# Design review: a minibinder for the UvrC GIY-YIG domain

The starting design was a 73-residue minibinder that laid one strand and one helix against the GIY-YIG domain of UvrABC system protein C from Chlorobaculum tepidum. Nothing was tested at the bench, so every structure and outcome here is a computed prediction.

Target sequence: TSPGVYRFSNAAGTVIYVGKARNLRNRVRSYFNSQGRQPGKTAVMVSHIADLNVIITSSEVEALILENNLIKELKPRYNV

Starting design: QSEYSPFRLQVIDKKSGAVFEINLNVRKGDKNAGVLTEEQKAALARFERESGSEAATKAAADLILAFRQLLAQ

In silico complex, binder last:
């Protein structure tokens, strides 16, 4: 496992979501390997993704701090 | 049917500052989506050398394979 922060961007290069994960592969797969039910808003977000940027951190704590800072800075459309 | 879905993947190992970047071109029905290409293997080897991190390199490889398999469906 590799803790880290991920950013989804659309084709225009706009960051539309920032998240963190303890296991980046599993988190990313959960967005795209939905065989039934995604909330409508999440499904729309996924349809726009053209770019994934991942920052691998040394710890889950570092990932949490980085995620929080990026959300405050970027205010991505699909974050709360 | 040769629809390709371009997708940019960038992985940064924060500790070392090493950067992995690759553009994925995946078409539906690609039976080789579960196998790294030689270009992908070479890029991963470079990233491992620059980062000094097997964990970061494995994360990048896992992401390549996950996206290729999902996009090829």
């Amino acid at each position: 496992t590799s803790p880290g922060v991920y950013r989804f961007s659309n084709a225009a290069g706009t960051v539309i979501y920032v998240g963190k994960a303890r296991n980046l592969r599993n988190r990313v797969r959960s967005y795209f390997n939905s065989q039934g039910r995604q909330p409508g808003k999440t499904a729309v977000m996924v349809s726009h993704i053209a770019d994934l940027n991942v920052i691998i951190t040394s710890s889950e704590v570092e990932a949490l701090i980085l995620e929080n800072n990026l959300i405050k800075e970027l205010k991505p459309r699909y974050n709360v | 049917q040769s629809e390709y879905s371009p997708f940019r993947l960038q992985v940064i190992d924060k500790k070392s500052g090493a950067v992995f970047e690759i553009n994925l071109n995946v078409r539906k029905g690609d039976k080789n989506a579960g196998v790294l290409t030689e270009e992908q293997k070479a890029a991963l080897a470079r990233f491992e050398r620059e980062s000094g991190s097997e964990a970061a390199t494995k994360a990048a490889a896992d992401l390549i394979l996950a996206f290729r398999q999902l996009l090829a469906q």

The binder's first strand paired with a target strand, with backbone hydrogen bonds running from binder R8, Q10, I12 and the adjoining loop residue K14 to target A50, L52, V54 and I56. Salt bridges flanked the pairing, from binder R8 to target D51 and from binder K14 to target E62. Alongside, the binder's second helix set D62, L63, A66, F67 and L70 against a largely helical target surface comprising R25, V28, R29, F32 and N33.

Every mutation below was made in the binder, and each variant was compared with the running best, initially the starting design.

## 1. F7I

The F7I variant was predicted to bind on par with the running best. On the binder's first strand, F7 had lain across target I49, A50, D51 and L52, whereas isoleucine reached only I49 and A50. Other contacts shifted too: binder L63 traded target V28 for L24 and V54, and binder I12 and D62 lost packing. The interface seemed able to rearrange around the smaller residue, and F7 was retained.

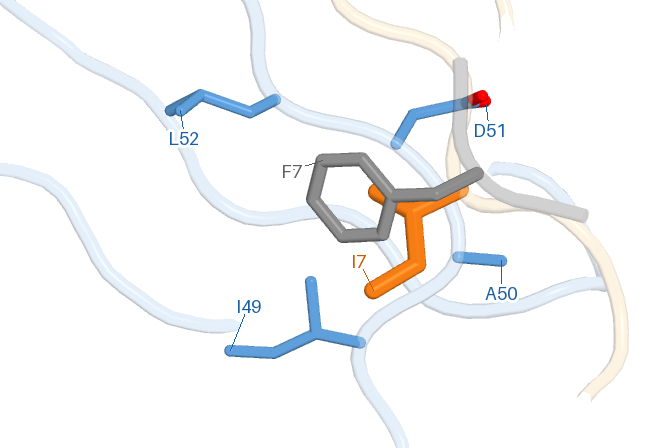
F7I, with the old side chain in gray, the new one in orange, and target I49, A50, D51 and L52 in blue. The close-ups each come from a single predicted structure, whose polar contacts are dashed; a bond that most other predictions lack is treated as absent in the text.

## 2. Q73I

For Q73I, the computed verdict was an equivalent binder. Neither residue made lasting contact with the target from the binder's C-terminus, so the added hydrophobic surface probably had nothing to cover. The mutation was set aside.

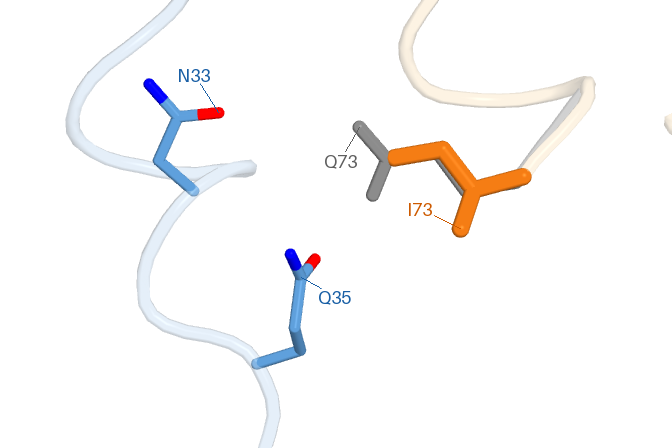
Q73I, shown with target N33 and Q35.

## 3. Q10F

Incorporating Q10F was predicted to reduce affinity. This mid-strand position kept its backbone bonds to target L52 and V54, but the glutamine's hydrogen bond to target N53 gave way to a ring resting against that residue. Phenylalanine cannot pair with an amide as glutamine can, which may explain the loss despite a new contact between binder L63 and target V54. Q10 stayed.

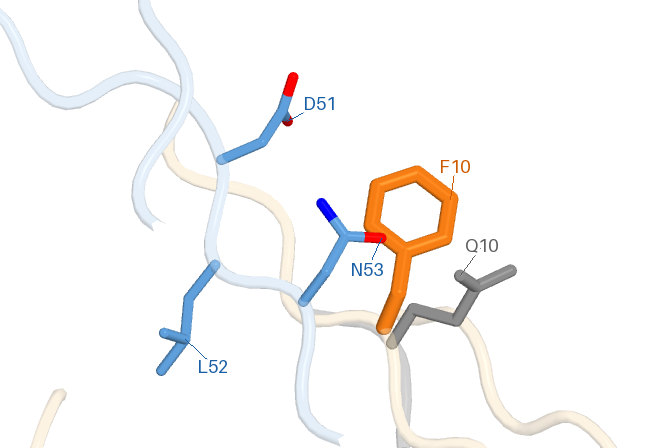
Q10F, shown with target D51, L52 and N53.

## 4. K14S

K14S left the modelled binder neither tighter nor looser. The loop lysine had rested against target I55 and E62 and formed a salt bridge with the latter. Serine gave these up, kept the backbone pairing with target I56 and added a hydrogen bond to that residue's backbone. Either the new bond compensated or the salt bridge was worth little, as is common near solvent. K14 remained.

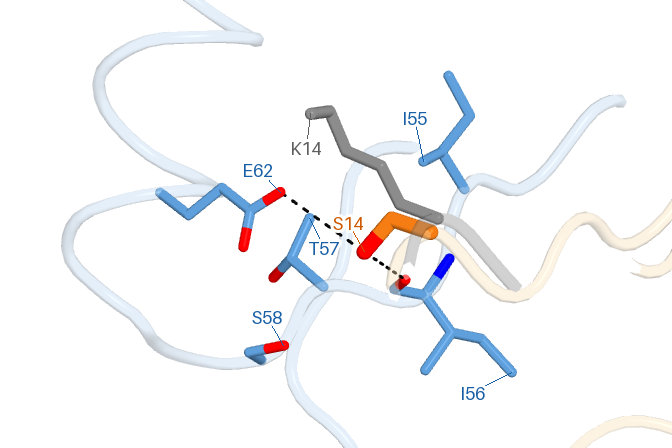
K14S, shown with target I55, I56, T57, S58 and E62.

## 5. F67L

With F67L engineered in, the target was expected to find the binder a tighter partner. The phenylalanine on the second helix had touched target V28, F32 and L52, while leucine touched only V28. The contacts alone therefore did not explain the gain, although a smaller hydrophobic side chain may have let the helix settle more comfortably. F67L was carried forward.

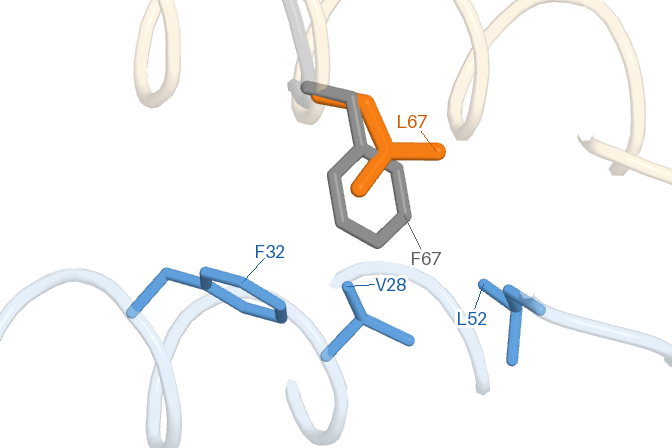
F67L, shown with target V28, F32 and L52.

## 6. A59H

The A59H variant showed predicted binding level with the running best. Alanine on the second helix had only grazed target S2 and I56. Histidine reached target A21, while binder L67 picked up target L52 and binder Q69 and Q73 met target F32. In exchange, binder K14, L63 and A66 lost their packing against target E62, V28 and R29, respectively. Gains and losses plausibly cancelled, and the histidine was not kept.

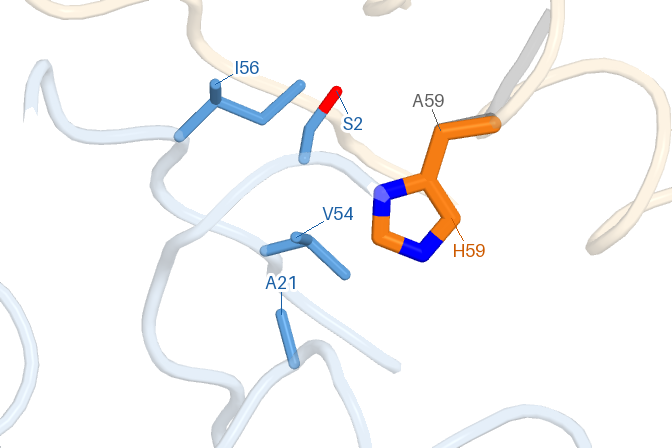
A59H, shown with target S2, A21, V54 and I56.

## 7. A59L

The modelled verdict on A59L was an improved binder. Where alanine had hardly reached the target, leucine nestled against target L24, R25 and I56, and binder D62 gained a salt bridge to R25. Binder V11, L67 and L70 lost contact with target V54, V28 and R29, respectively. Leucine probably filled a mostly nonpolar space between the target's helix and strand, for which alanine was too short and histidine too polar or ill-shaped. A59L joined F67L in the running best.

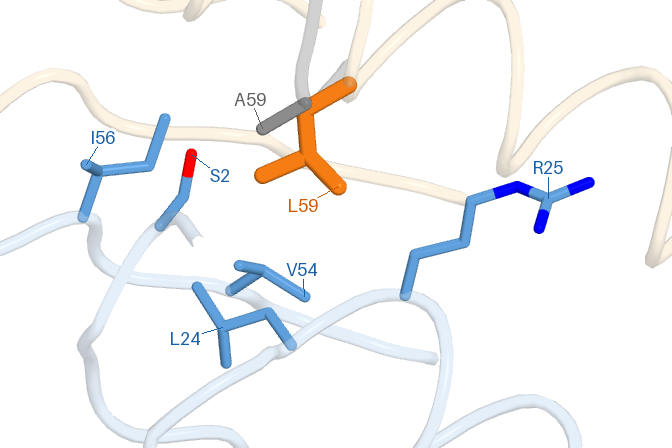
A59L, shown with target S2, L24, R25, V54 and I56.

## 8. P6I

Incorporating P6I was not expected to alter affinity. Both residues merely brushed target A50 from the near end of the binder's first strand. Isoleucine generally suits strands better than proline, but that brought no evident benefit here, and P6 stayed.

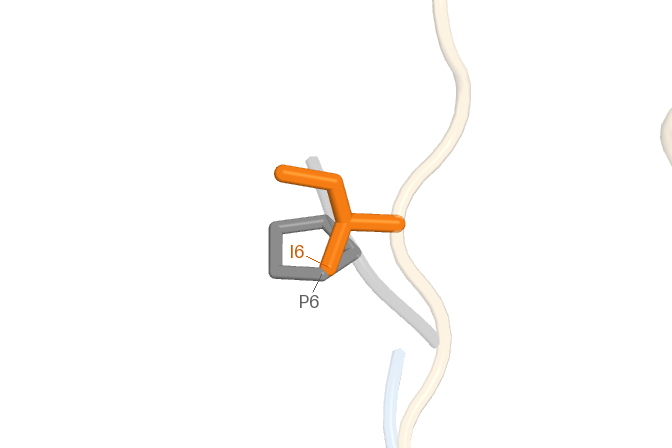
P6I, with no target residue near enough to be drawn.

## 9. Q73N

Q73N made the binder neither tighter nor looser in the prediction. The terminal glutamine by now skimmed target S34, and the shorter asparagine held no persistent contact. Like the isoleucine variant, this suggested that the terminus contributed little. The running best was unchanged.

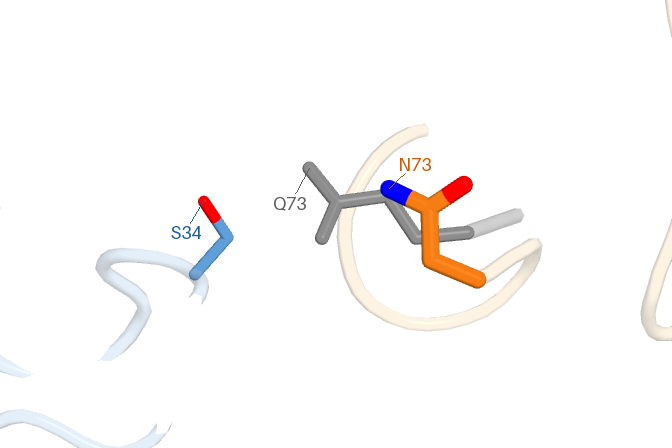
Q73N, shown with target S34.

## 10. D62Y

With D62Y, the binder was modelled as an unchanged partner for the target. The aspartate on the second helix had lain against target R25 and paired with its charge. Tyrosine lost the salt bridge but spanned both R25 and R29. Aromatic rings can sit well against arginine, so one favorable interaction may have replaced another. D62 was retained.

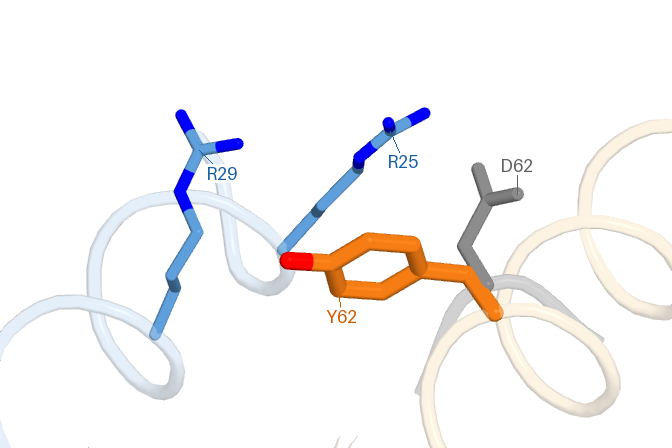
D62Y, shown with target R25 and R29.

## 11. L67E

The L67E variant was predicted to bind more weakly than the running best. Binder L67 now leaned on target F32, and glutamate did the same, so the partner did not change. The likely cost was chemical: a carboxylate beside a nonpolar ring sheds water without gaining a countercharge. Leucine stayed.

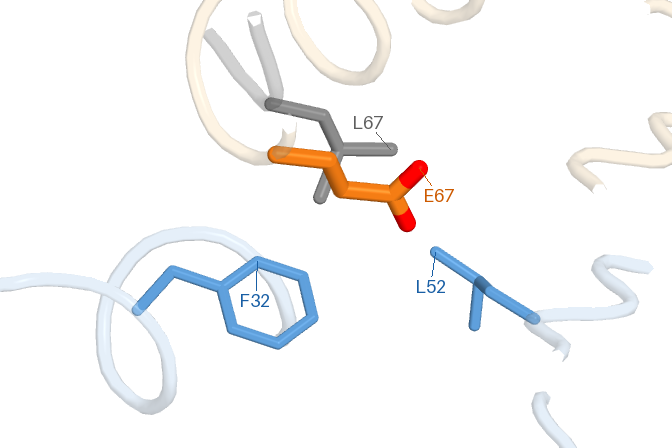
L67E, shown with target F32 and L52.

## 12. K14N

K14N earned a computed verdict of equivalent binding. Asparagine preserved the contact with target I55 and the backbone pairing with I56, and replaced the salt bridge to target E62 with a hydrogen bond. Together with K14S, this implied that the loop did not need a positive charge here. The mutation was not adopted.

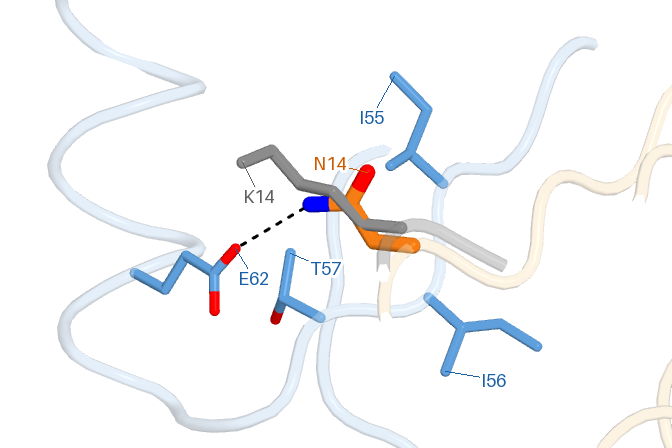
K14N, shown with target I55, I56, T57 and E62.

## 13. L9I

Introducing L9I left predicted affinity about where it was. Leucine on the first strand had sat against target L52, which isoleucine scarcely reached. Binder L63 gained contact with L52, perhaps making up the difference. L9 remained.

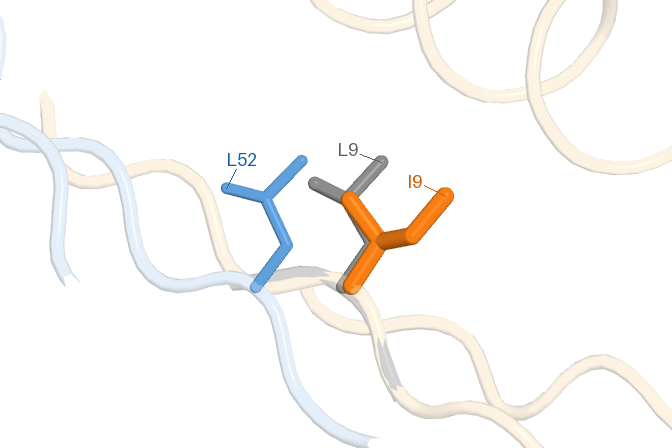
L9I, shown with target L52.

## 14. P6R

P6R was expected to make the binder neither tighter nor looser. Arginine, like proline, had only glancing contact with target A50, and its charge found no partner on the target. The running best stood.

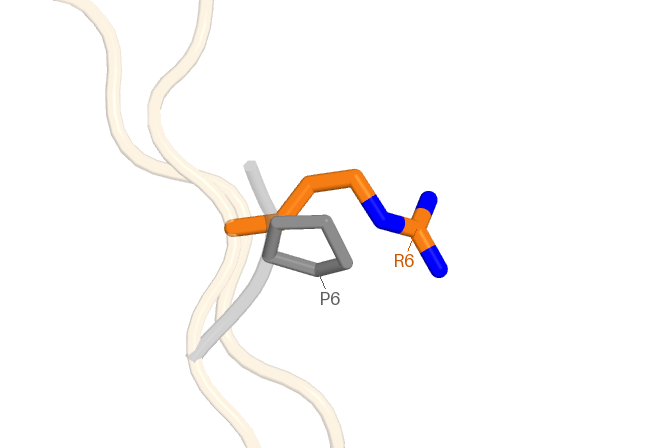
P6R, with no target residue within drawing range.

## 15. A66I

With A66I built in, the target was predicted to find the binder a tighter partner. Both alanine and isoleucine met target R29 from the second helix, so no new partner accounted for the gain. The larger side chain may have covered more of the arginine's aliphatic stem. A66I was carried forward with F67L and A59L.

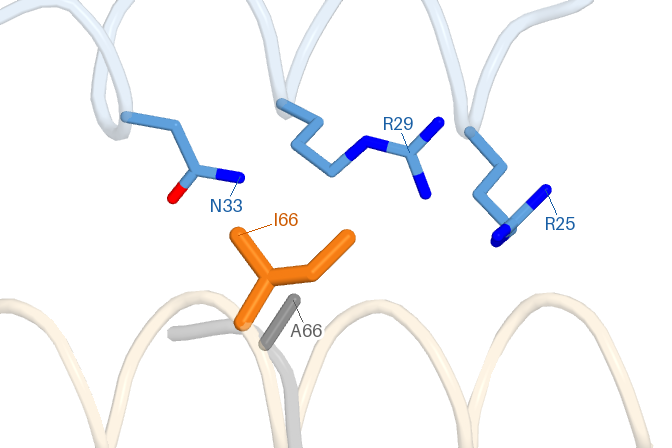
A66I, shown with target R25, R29 and N33.

## 16. P6H

The P6H variant was modelled as binding about as well as the running best. Histidine stayed at the fringe of target A50, as proline had. Hydrophobic, charged and aromatic replacements had all fared alike, consistent with a position outside the working interface. P6 was kept.

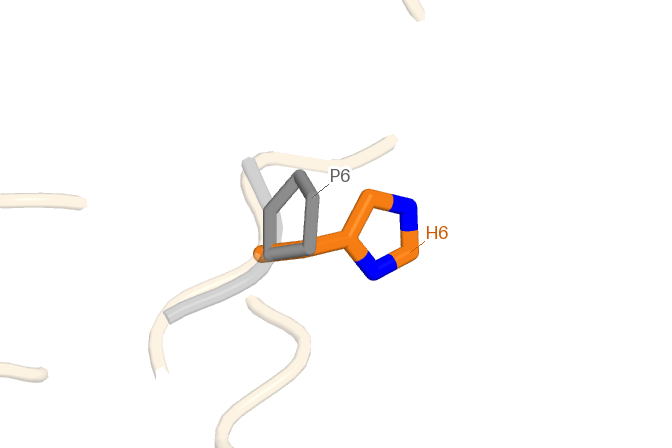
P6H, with no target residue close enough to appear.

## 17. I12V

For I12V, the predicted verdict was an equivalent binder. Valine kept the backbone bonds to target V54 and I56 and the side-chain contact with I55. Both residues are β-branched and favor strands, and isoleucine's extra carbon appeared dispensable. I12 stayed.

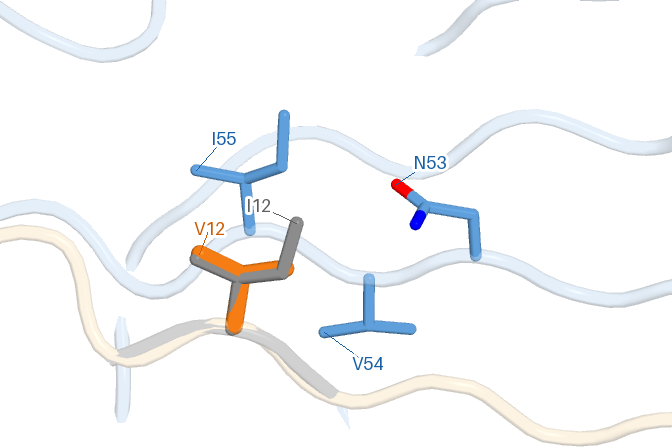
I12V, shown with target N53, V54 and I55.

## 18. L70A

L70A was computed to make the binder tighter than the running best. Near the end of the second helix, alanine still met target F32, as leucine had, and binder F7 now reached F32 as well. Trimming the side chain may have let the binder's strand and helix close around that ring. L70A was carried forward.

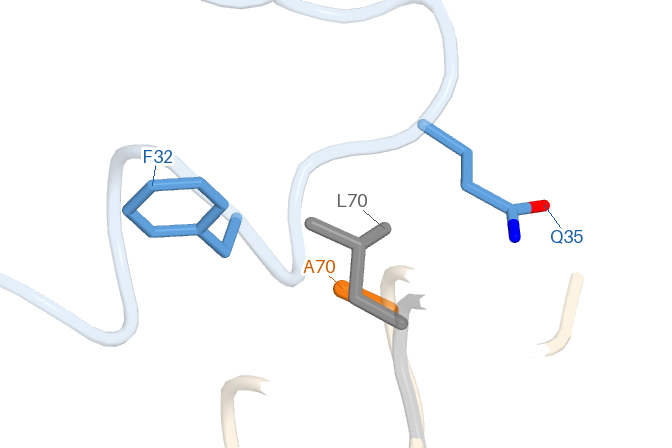
L70A, shown with target F32 and Q35.

## The best design

The best design overall carried A59L+A66I+F67L+L70A, all in the second helix. It was predicted to bind far better than the starting design, and its interface was modelled with confidence.

Final design: QSEYSPFRLQVIDKKSGAVFEINLNVRKGDKNAGVLTEEQKAALARFERESGSEAATKLAADLILILRQALAQ

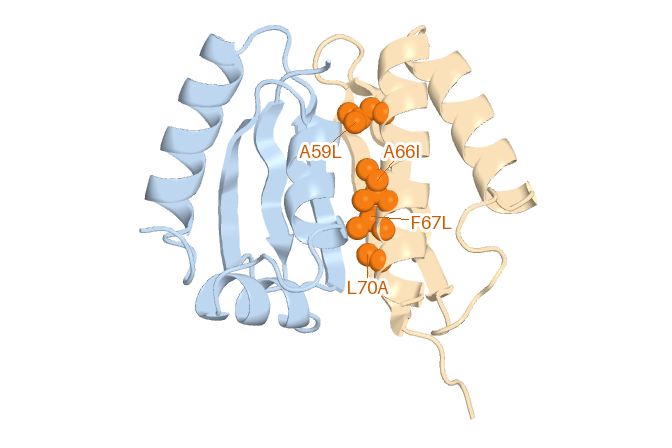
The whole final complex, with the target in pale blue, the binder in pale orange and the side chains that differ from the start as orange spheres.

## What this target wants from a binder

The predictions favored a strand paired along target A50 to I56, with hydrophobic side chains at binder positions 7, 9, 11 and 12. Modest hydrophobic swaps were tolerated at 7, 9 and 12. At position 10, glutamine bonded to target N53 was preferred over phenylalanine. Binder R8 kept its salt bridge to target D51 but, like binder V11 and L63, was never varied.

On the helix, the predictions favored aliphatic side chains sized to their sites: leucine at 59 against target L24, R25 and I56, isoleucine at 66 against target R29, and leucine at 67 and alanine at 70 beside target F32. Binder position 62 accepted either aspartate or tyrosine against target R25, while the changes tried at 6, 14 and 73 made little difference.

The choices to avoid, by these predictions, were an aromatic ring in place of binder Q10, a negative charge at 67, and excess bulk at 67 or 70 around target F32.